# Fitting a minibinder to a phage tail assembly protein

This site on a phage tail assembly protein from Rhodobacterales mixes exposed leucines, valines and methionines with acidic and basic side chains. A binder has to cover the greasy surface while accommodating the charges around it. Our starting point is a minibinder of 91 residues with three helices.

Target sequence, possibly a single domain: MTRLIQPIHRGETVIAEVAVRKPDTGAMRGLKLTDVLQMDVNSMVRLLPRVTEPALMPSEVEALELPDLLALSSEVVGFFMTAEQIRQERATLQ

Starting binder: MSEEERRAIERRAEIELLRYAKFAKEIGLEIEDDEEFERWFEENFEIGVDSAIEFLRVVYRYSDEELEFAREYLRENREENREKIRWLLSQ

Here is the predicted structure of the unmutated complex.
Amino acid sequence: MTRLIQPIHRGETVIAEVAVRKPDTGAMRGLKLTDVLQMDVNSMVRLLPRVTEPALMPSEVEALELPDLLALSSEVVGFFMTAEQIRQERATLQ
Amino acid sequence: MSEEERRAIERRAEIELLRYAKFAKEIGLEIEDDEEFERWFEENFEIGVDSAIEFLRVVYRYSDEELEFAREYLRENREENREKIRWLLSQ
């Protein structure tokens, strides 16, 4: 669960926490993995509605504060990192 | 932590802090003069640090101790990062 710095308001309903699930092939339809891994904004506006719980509307994604957008996008990127990639990235490369 | 581990964390933390500024520019932030930049930086530096630390936690799965080290490093290097961010936003 990611707690939003700026909760989303849907009339009287307030969404303060959002879960991100691992994107499957259907969620990635029409998107390029390289764009997603680079956190391309247009790609995230299309992807996050497909992988958030509660599911966010695209207009809600576009309205997120920067740190909230980056936090949710980081969750997505994290699903594509393998243990080997993490180990390699955390290792010192001079 | 070894010196090599510290340097790696420092470099990664800085990259992710700069990503916050790059992202702000990508979604339309325009800074027209130094006064506007200083206002933005004062309002956003700590938010950017928090965002960078969260990225390190989620994506690279650093421990709380490592994350605290990274946070202090970014704060200690606030002035250097201010100038790098100023340069990025001026492009």

Every structure here is computed, and every verdict on binding is a prediction from the modelled interface, not a measurement. All swaps are in the binder, and each variant is compared with the template, the best design up to that point.

## The binder's loop and helix faces

We begin with arginine 61 to tryptophan. This loop arginine hydrogen-bonds to the backbone of the target's Gly78, lies against its Ile86 and makes a backbone hydrogen bond to its Arg90. The modelled interface deteriorates sharply. Tryptophan keeps the latter two contacts but loses the Gly78 bond, which probably depends on arginine's long reach and polar tip.

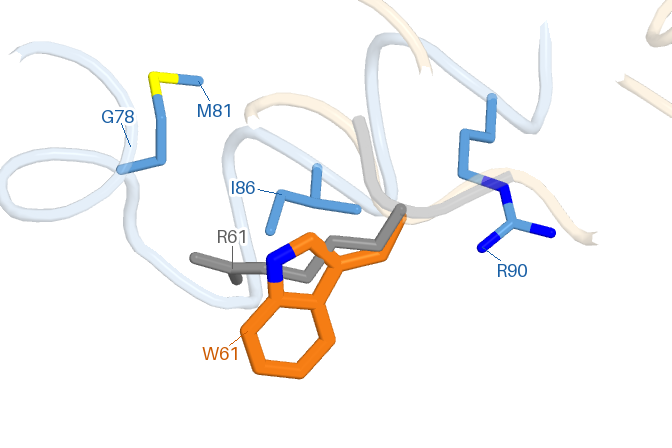
Arginine 61 to tryptophan near Gly78, Ile86 and Arg90, with the old side chain gray, the new one orange and target residues blue. Throughout, dashed lines are the polar contacts of just the one model drawn; the text counts only contacts that most of the models share.

Isoleucine 47 to glutamate alters a second-helix residue resting on the target's Pro67. The variant is far less likely to bind, by the model, and has no reliable placement. A charge is presumably a poor partner for the nonpolar proline ring.

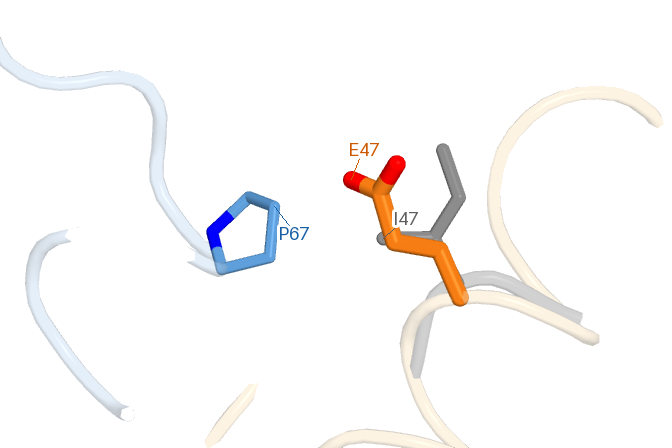
Isoleucine 47 to glutamate beside the target's Pro67.

On the first helix, glutamate 26 to valine replaces an acid that contacts the target's Val41 and sits close to its Asp40. The modelled interface improves, and this becomes the template. Valine only grazes Val41, so the gain likely comes from removing repulsion between two acids.

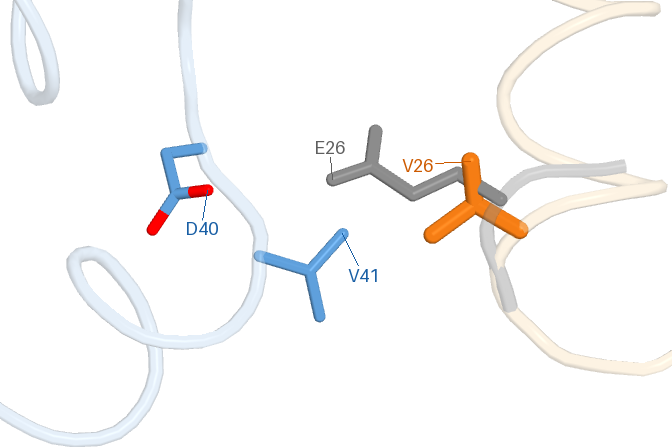
Glutamate 26 to valine near the target's Asp40 and Val41.

## Around the target's Glu89 and Arg90

Arginine 12 to tryptophan changes a residue that forms a salt bridge with the target's Glu89 and touches its Leu93. The swap is expected to hurt. Tryptophan lies against Glu89 and hydrogen-bonds to its backbone, but that apparently cannot replace the charge pair.

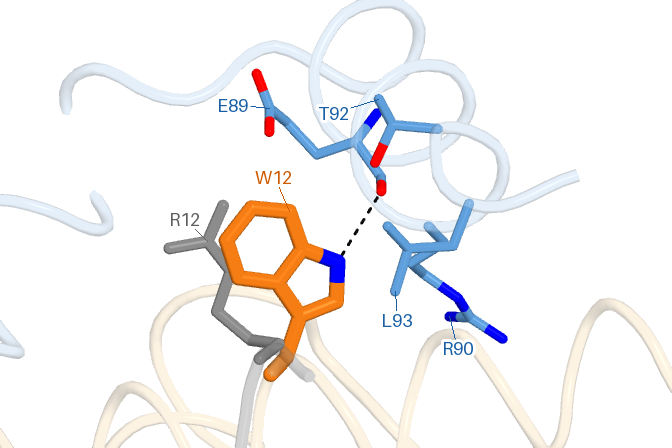
Arginine 12 to tryptophan near the target's Glu89 and Leu93.

The next variant combines alanine 8 to leucine, phenylalanine 55 to tyrosine, tyrosine 62 to aspartate and glutamate 66 to glutamine. On the target, the alanine brushes Arg90 and Leu93, the phenylalanine covers Met39, the tyrosine leans on Arg90 and the glutamate forms a salt bridge with it. Binding is predicted to weaken greatly, and no dependable complex emerges. Disturbing several partners of Arg90 may contribute, but no single swap can be blamed.

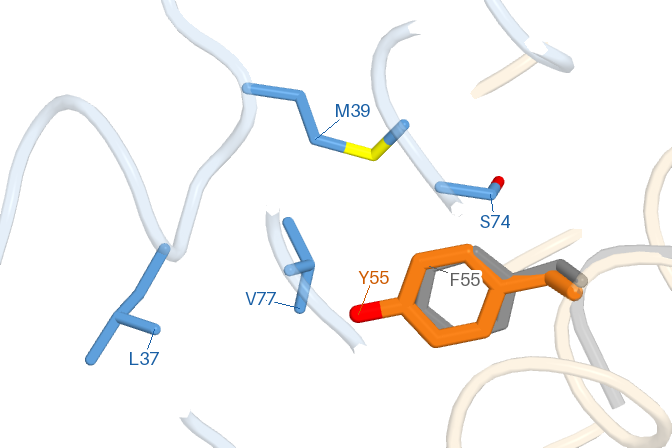
Phenylalanine 55 to tyrosine near the target's Met39, Ser74 and Val77.

Glutamate 66 to lysine, on its own, reverses the charge in that salt bridge. The modelled interface deteriorates badly, leaving the binder's position uncertain. Two positive side chains facing each other offer a plausible explanation.

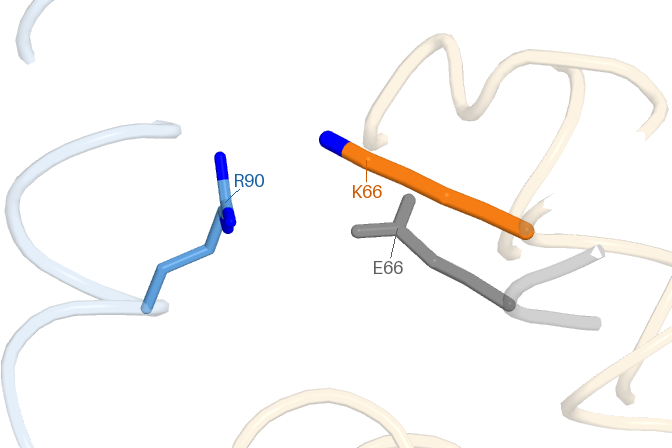
Glutamate 66 to lysine opposite the target's Arg90.

## Along the binder's first two helices

Now we take isoleucine 15 to lysine, phenylalanine 23 to methionine, isoleucine 27 to leucine and glutamate 54 to tyrosine. Ile15 has no consistent partner, Phe23 covers the target's Met39, Val41 and Leu70, Ile27 meets its Leu66, and Glu54 sits near its like-charged Glu75. The variant is more likely to bind, by the model, and all four swaps enter the template.

Lys15 remains free, Met23 contacts the target's Met39, Val41 and Leu66, and Leu27 shifts to its Val41. Tyr54 lies across the target's Ala71, Ser74 and Glu75, hydrogen-bonding to its Thr2 and Glu75. Trading repulsion for hydrogen bonds is an attractive explanation, though the credit belongs to the group.

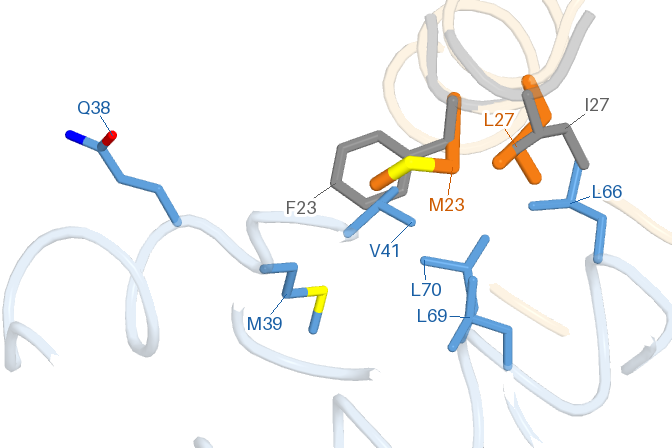
Phenylalanine 23 to methionine and isoleucine 27 to leucine near the target's Met39, Val41, Leu66 and Leu70.

Tyrosine 60 to leucine replaces a ring resting against the target's Glu89. This is predicted to strengthen binding and is carried forward. Leucine keeps that contact and gains a backbone hydrogen bond to the target's Arg90, while the binder's Val59 regains contact with the target's Ser74. A few contacts elsewhere lapse, but the smaller side chain may let the backbone settle more favorably.

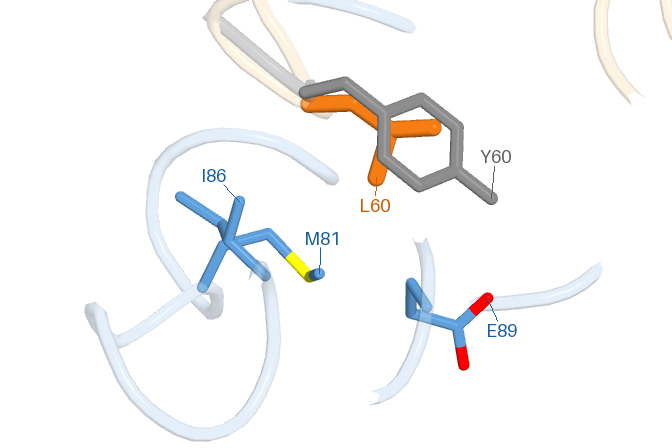
Tyrosine 60 to leucine near the target's Met81, Ile86 and Glu89.

## The binder's third helix and neighboring contacts

Glutamate 76 to arginine reverses a charge with no regular target partner. Predicted binding is essentially unchanged, and the template stays. Arginine finds no partner either.

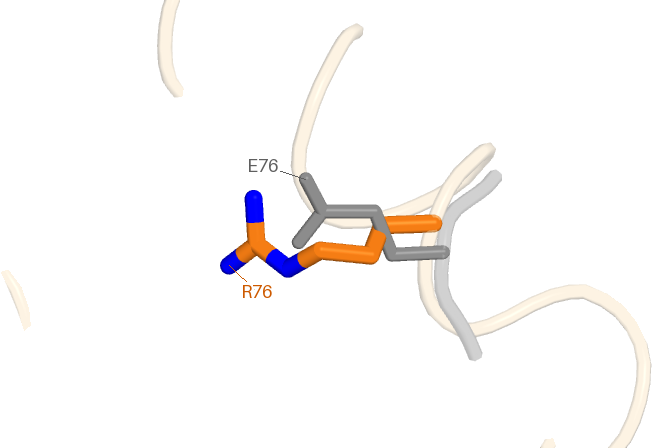
Glutamate 76 to arginine, with no target residue close enough to draw.

Another variant joins tyrosine 20 to serine, phenylalanine 55 to leucine, arginine 61 to leucine and tyrosine 62 to valine. In order, the old residues contact the target's Leu66 and Leu70; Met39; Gly78, Ile86 and Arg90; and Arg90 again. Together the swaps are expected to hurt severely, and the model cannot dock the binder convincingly. Losing three rings and the arginine probably strips away too much contact.

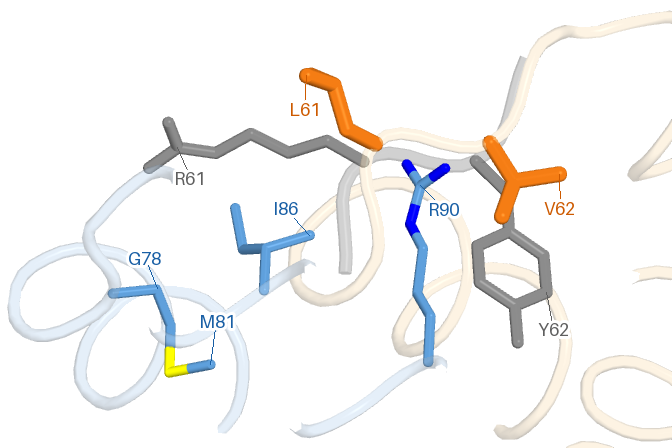
Arginine 61 to leucine and tyrosine 62 to valine, laid onto the earlier design's pose near the target's Gly78, Ile86 and Arg90.

Glutamate 66 to lysine returns on the current template, where the glutamate still pairs with the target's Arg90. The modelled interface deteriorates, though less dramatically than before. The complex holds, with lysine making no lasting contact. Perhaps the revised interface better tolerates the unfavorable charge.

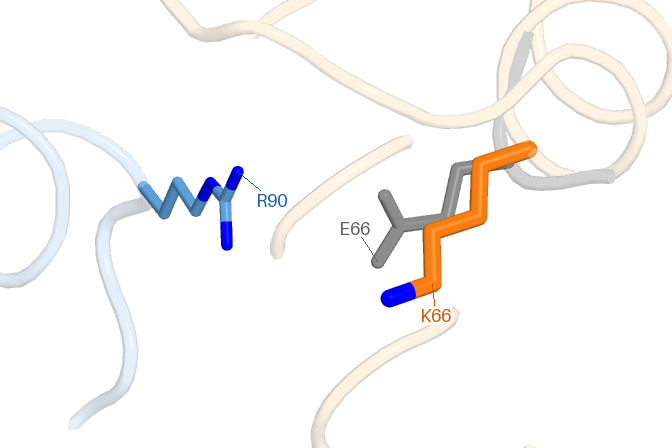
Glutamate 66 to lysine near the target's Arg90.

Isoleucine 85 to methionine concerns a third-helix position away from the target. The prediction hardly moves, and methionine is likewise out of contact.

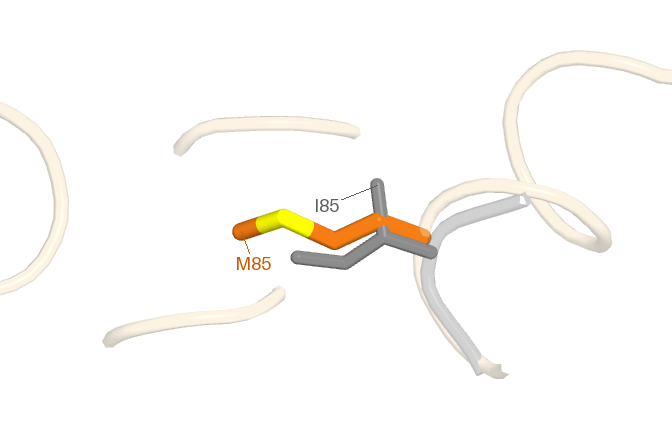
Isoleucine 85 to methionine, with no target residue within drawing range.

## The margins of the interface

Glycine 48 to alanine adds a methyl group where the binder has no steady contact. The variant is about as likely to bind, by the model, and is not kept. Alanine stays clear of the target, and some new first-helix contacts bring no evident benefit.

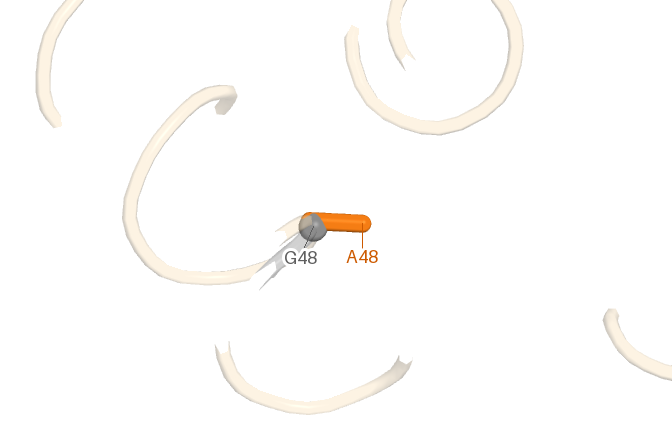
Glycine 48 to alanine, with no target residue near enough to show.

Alanine 8 to glycine removes a methyl that just reaches the target's Arg90. The modelled interface holds level. Glycine still skims Arg90, and the salt bridge from the binder's Glu66 drops out. That suggests lysine's cost at position 66 involves its positive charge as well as the missing bridge.

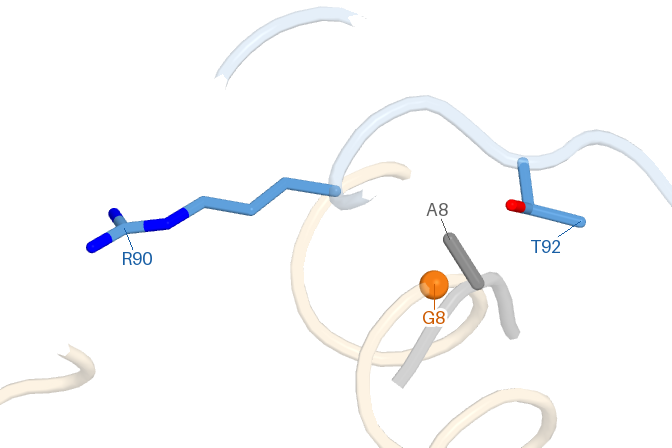
Alanine 8 to glycine near the target's Arg90 and Thr92.

Valine 26 to threonine adds polarity at a glancing contact with the target's Val41. It is expected neither to help nor to hurt, so valine stays. Threonine makes no persistent contact, supporting the idea that what matters here is the absence of the acid.

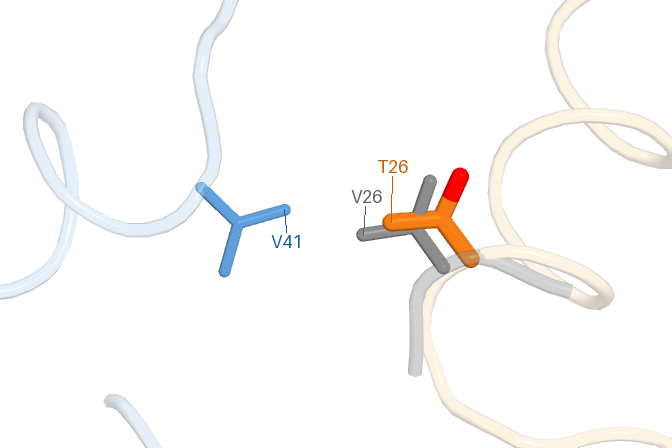
Valine 26 to threonine beside the target's Val41.

## Across the target's helical face

Arginine 7 to glutamate comes with methionine 23 to phenylalanine, leucine 27 to alanine and tyrosine 54 to aspartate. Arg7 has no stable partner, Met23 contacts the target's Val41 and Leu66, Leu27 its Val41, and Tyr54 its Ala71, Ser74 and Glu75. Binding is predicted to weaken substantially. Glu7 stays free and Phe23 resumes its earlier contacts, but Ala27 loses touch and Asp54 scarcely reaches the target's Ala71 and Ser74. Lost packing and an acid near the target's Glu75 are likely contributors, though neither is isolated.

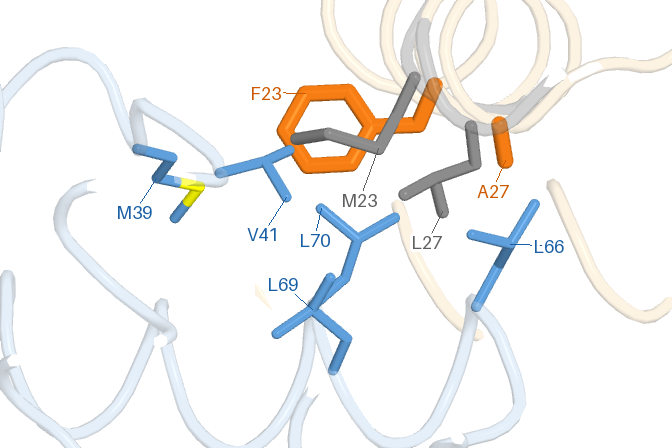
Methionine 23 to phenylalanine and leucine 27 to alanine near the target's Met39, Val41, Leu66 and Leu70.

Next come arginine 7 to leucine, arginine 19 to leucine, isoleucine 47 to leucine and glutamate 66 to leucine. The first lacks a partner, while the others engage the target's Met39, Pro67 and Arg90 respectively. By the model, this variant is much less likely to bind, and its placement is unresolved. Added hydrophobicity apparently cannot substitute for the original shapes and charges.

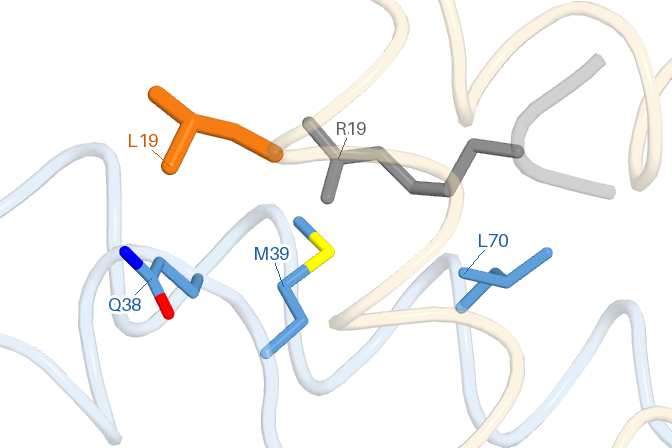
Arginine 19 to leucine, laid onto the earlier design's pose near the target's Gln38, Met39 and Leu70.

Valine 58 to tryptophan enlarges a side chain sitting on the target's Ser74. The modelled interface deteriorates. Tryptophan contacts the target's Glu75 instead, and the binder's Tyr54 also loses Ser74, suggesting that the bulky ring crowds this spot.

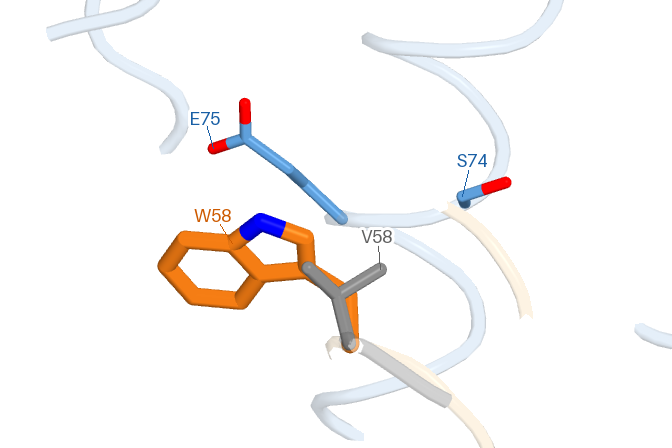
Valine 58 to tryptophan near the target's Ser74 and Glu75.

Arginine 12 to asparagine is combined with phenylalanine 55 to methionine, valine 59 to histidine and arginine 61 to leucine. On the target, these positions engage Glu89; Met39; Ser74, Val77 and Met81; and Gly78, Ile86 and Arg90. The combination is expected to hurt greatly and yields no trustworthy pose. Both arginines proved sensitive when swapped alone, but the other changes may add to the damage.

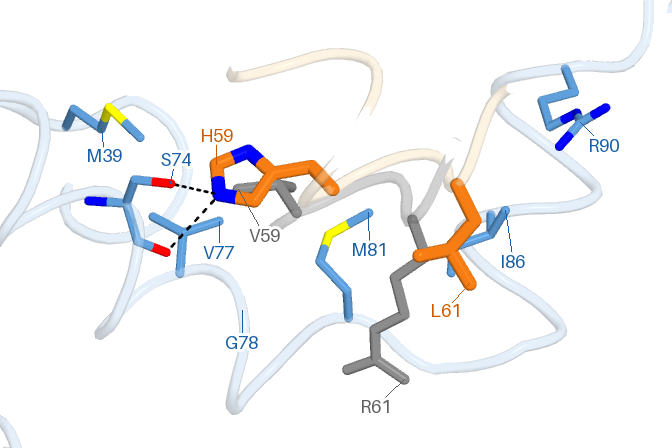
Valine 59 to histidine and arginine 61 to leucine near the target's Val77, Gly78, Met81 and Ile86.

## The assembled interface

The best design is the template that emerged from tyrosine 60 to leucine, also carrying Lys15, Met23, Val26, Leu27 and Tyr54. Its interface is confidently modelled, and it is predicted to bind far better than the start.

Final binder: MSEEERRAIERRAEKELLRYAKMAKVLGLEIEDDEEFERWFEENFEIGVDSAIYFLRVVLRYSDEELEFAREYLRENREENREKIRWLLSQ

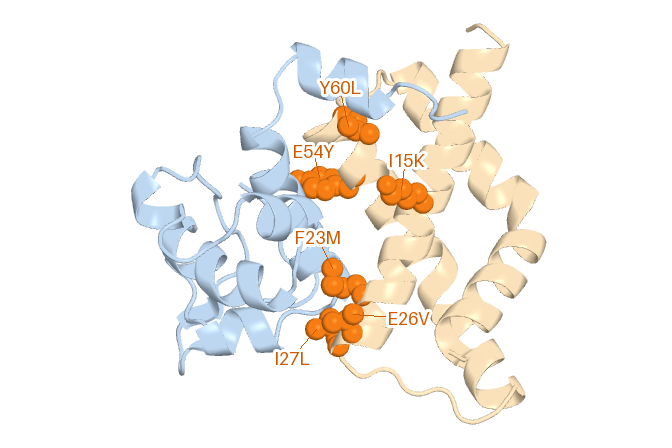
The final complex, with the target pale blue, the binder pale orange and side chains that differ from the start as orange spheres.

The predictions favor nonpolar cover for the target's Met39, Val41, Leu66, Pro67 and Leu70, supplied by the binder's Tyr20, Met23, Leu27, Ile47 and Phe55, with Arg19 alongside. Of these, only Ile47 was swapped alone. They also favor compact side chains at binder positions 58 to 60, and an uncharged residue at 26. Tyrosine at 54 suits the target's Glu75, although that evidence comes from combined swaps.

At the polar end, the model prefers the binder's Arg12 against the target's Glu89, Arg61 reaching the target's Gly78 backbone, and Tyr62 and Glu66 beside the target's Arg90. It argues against acids facing the target's Asp40, Pro67 or probably Glu75, lysine at binder position 66, and tryptophan at 12, 58 or 61.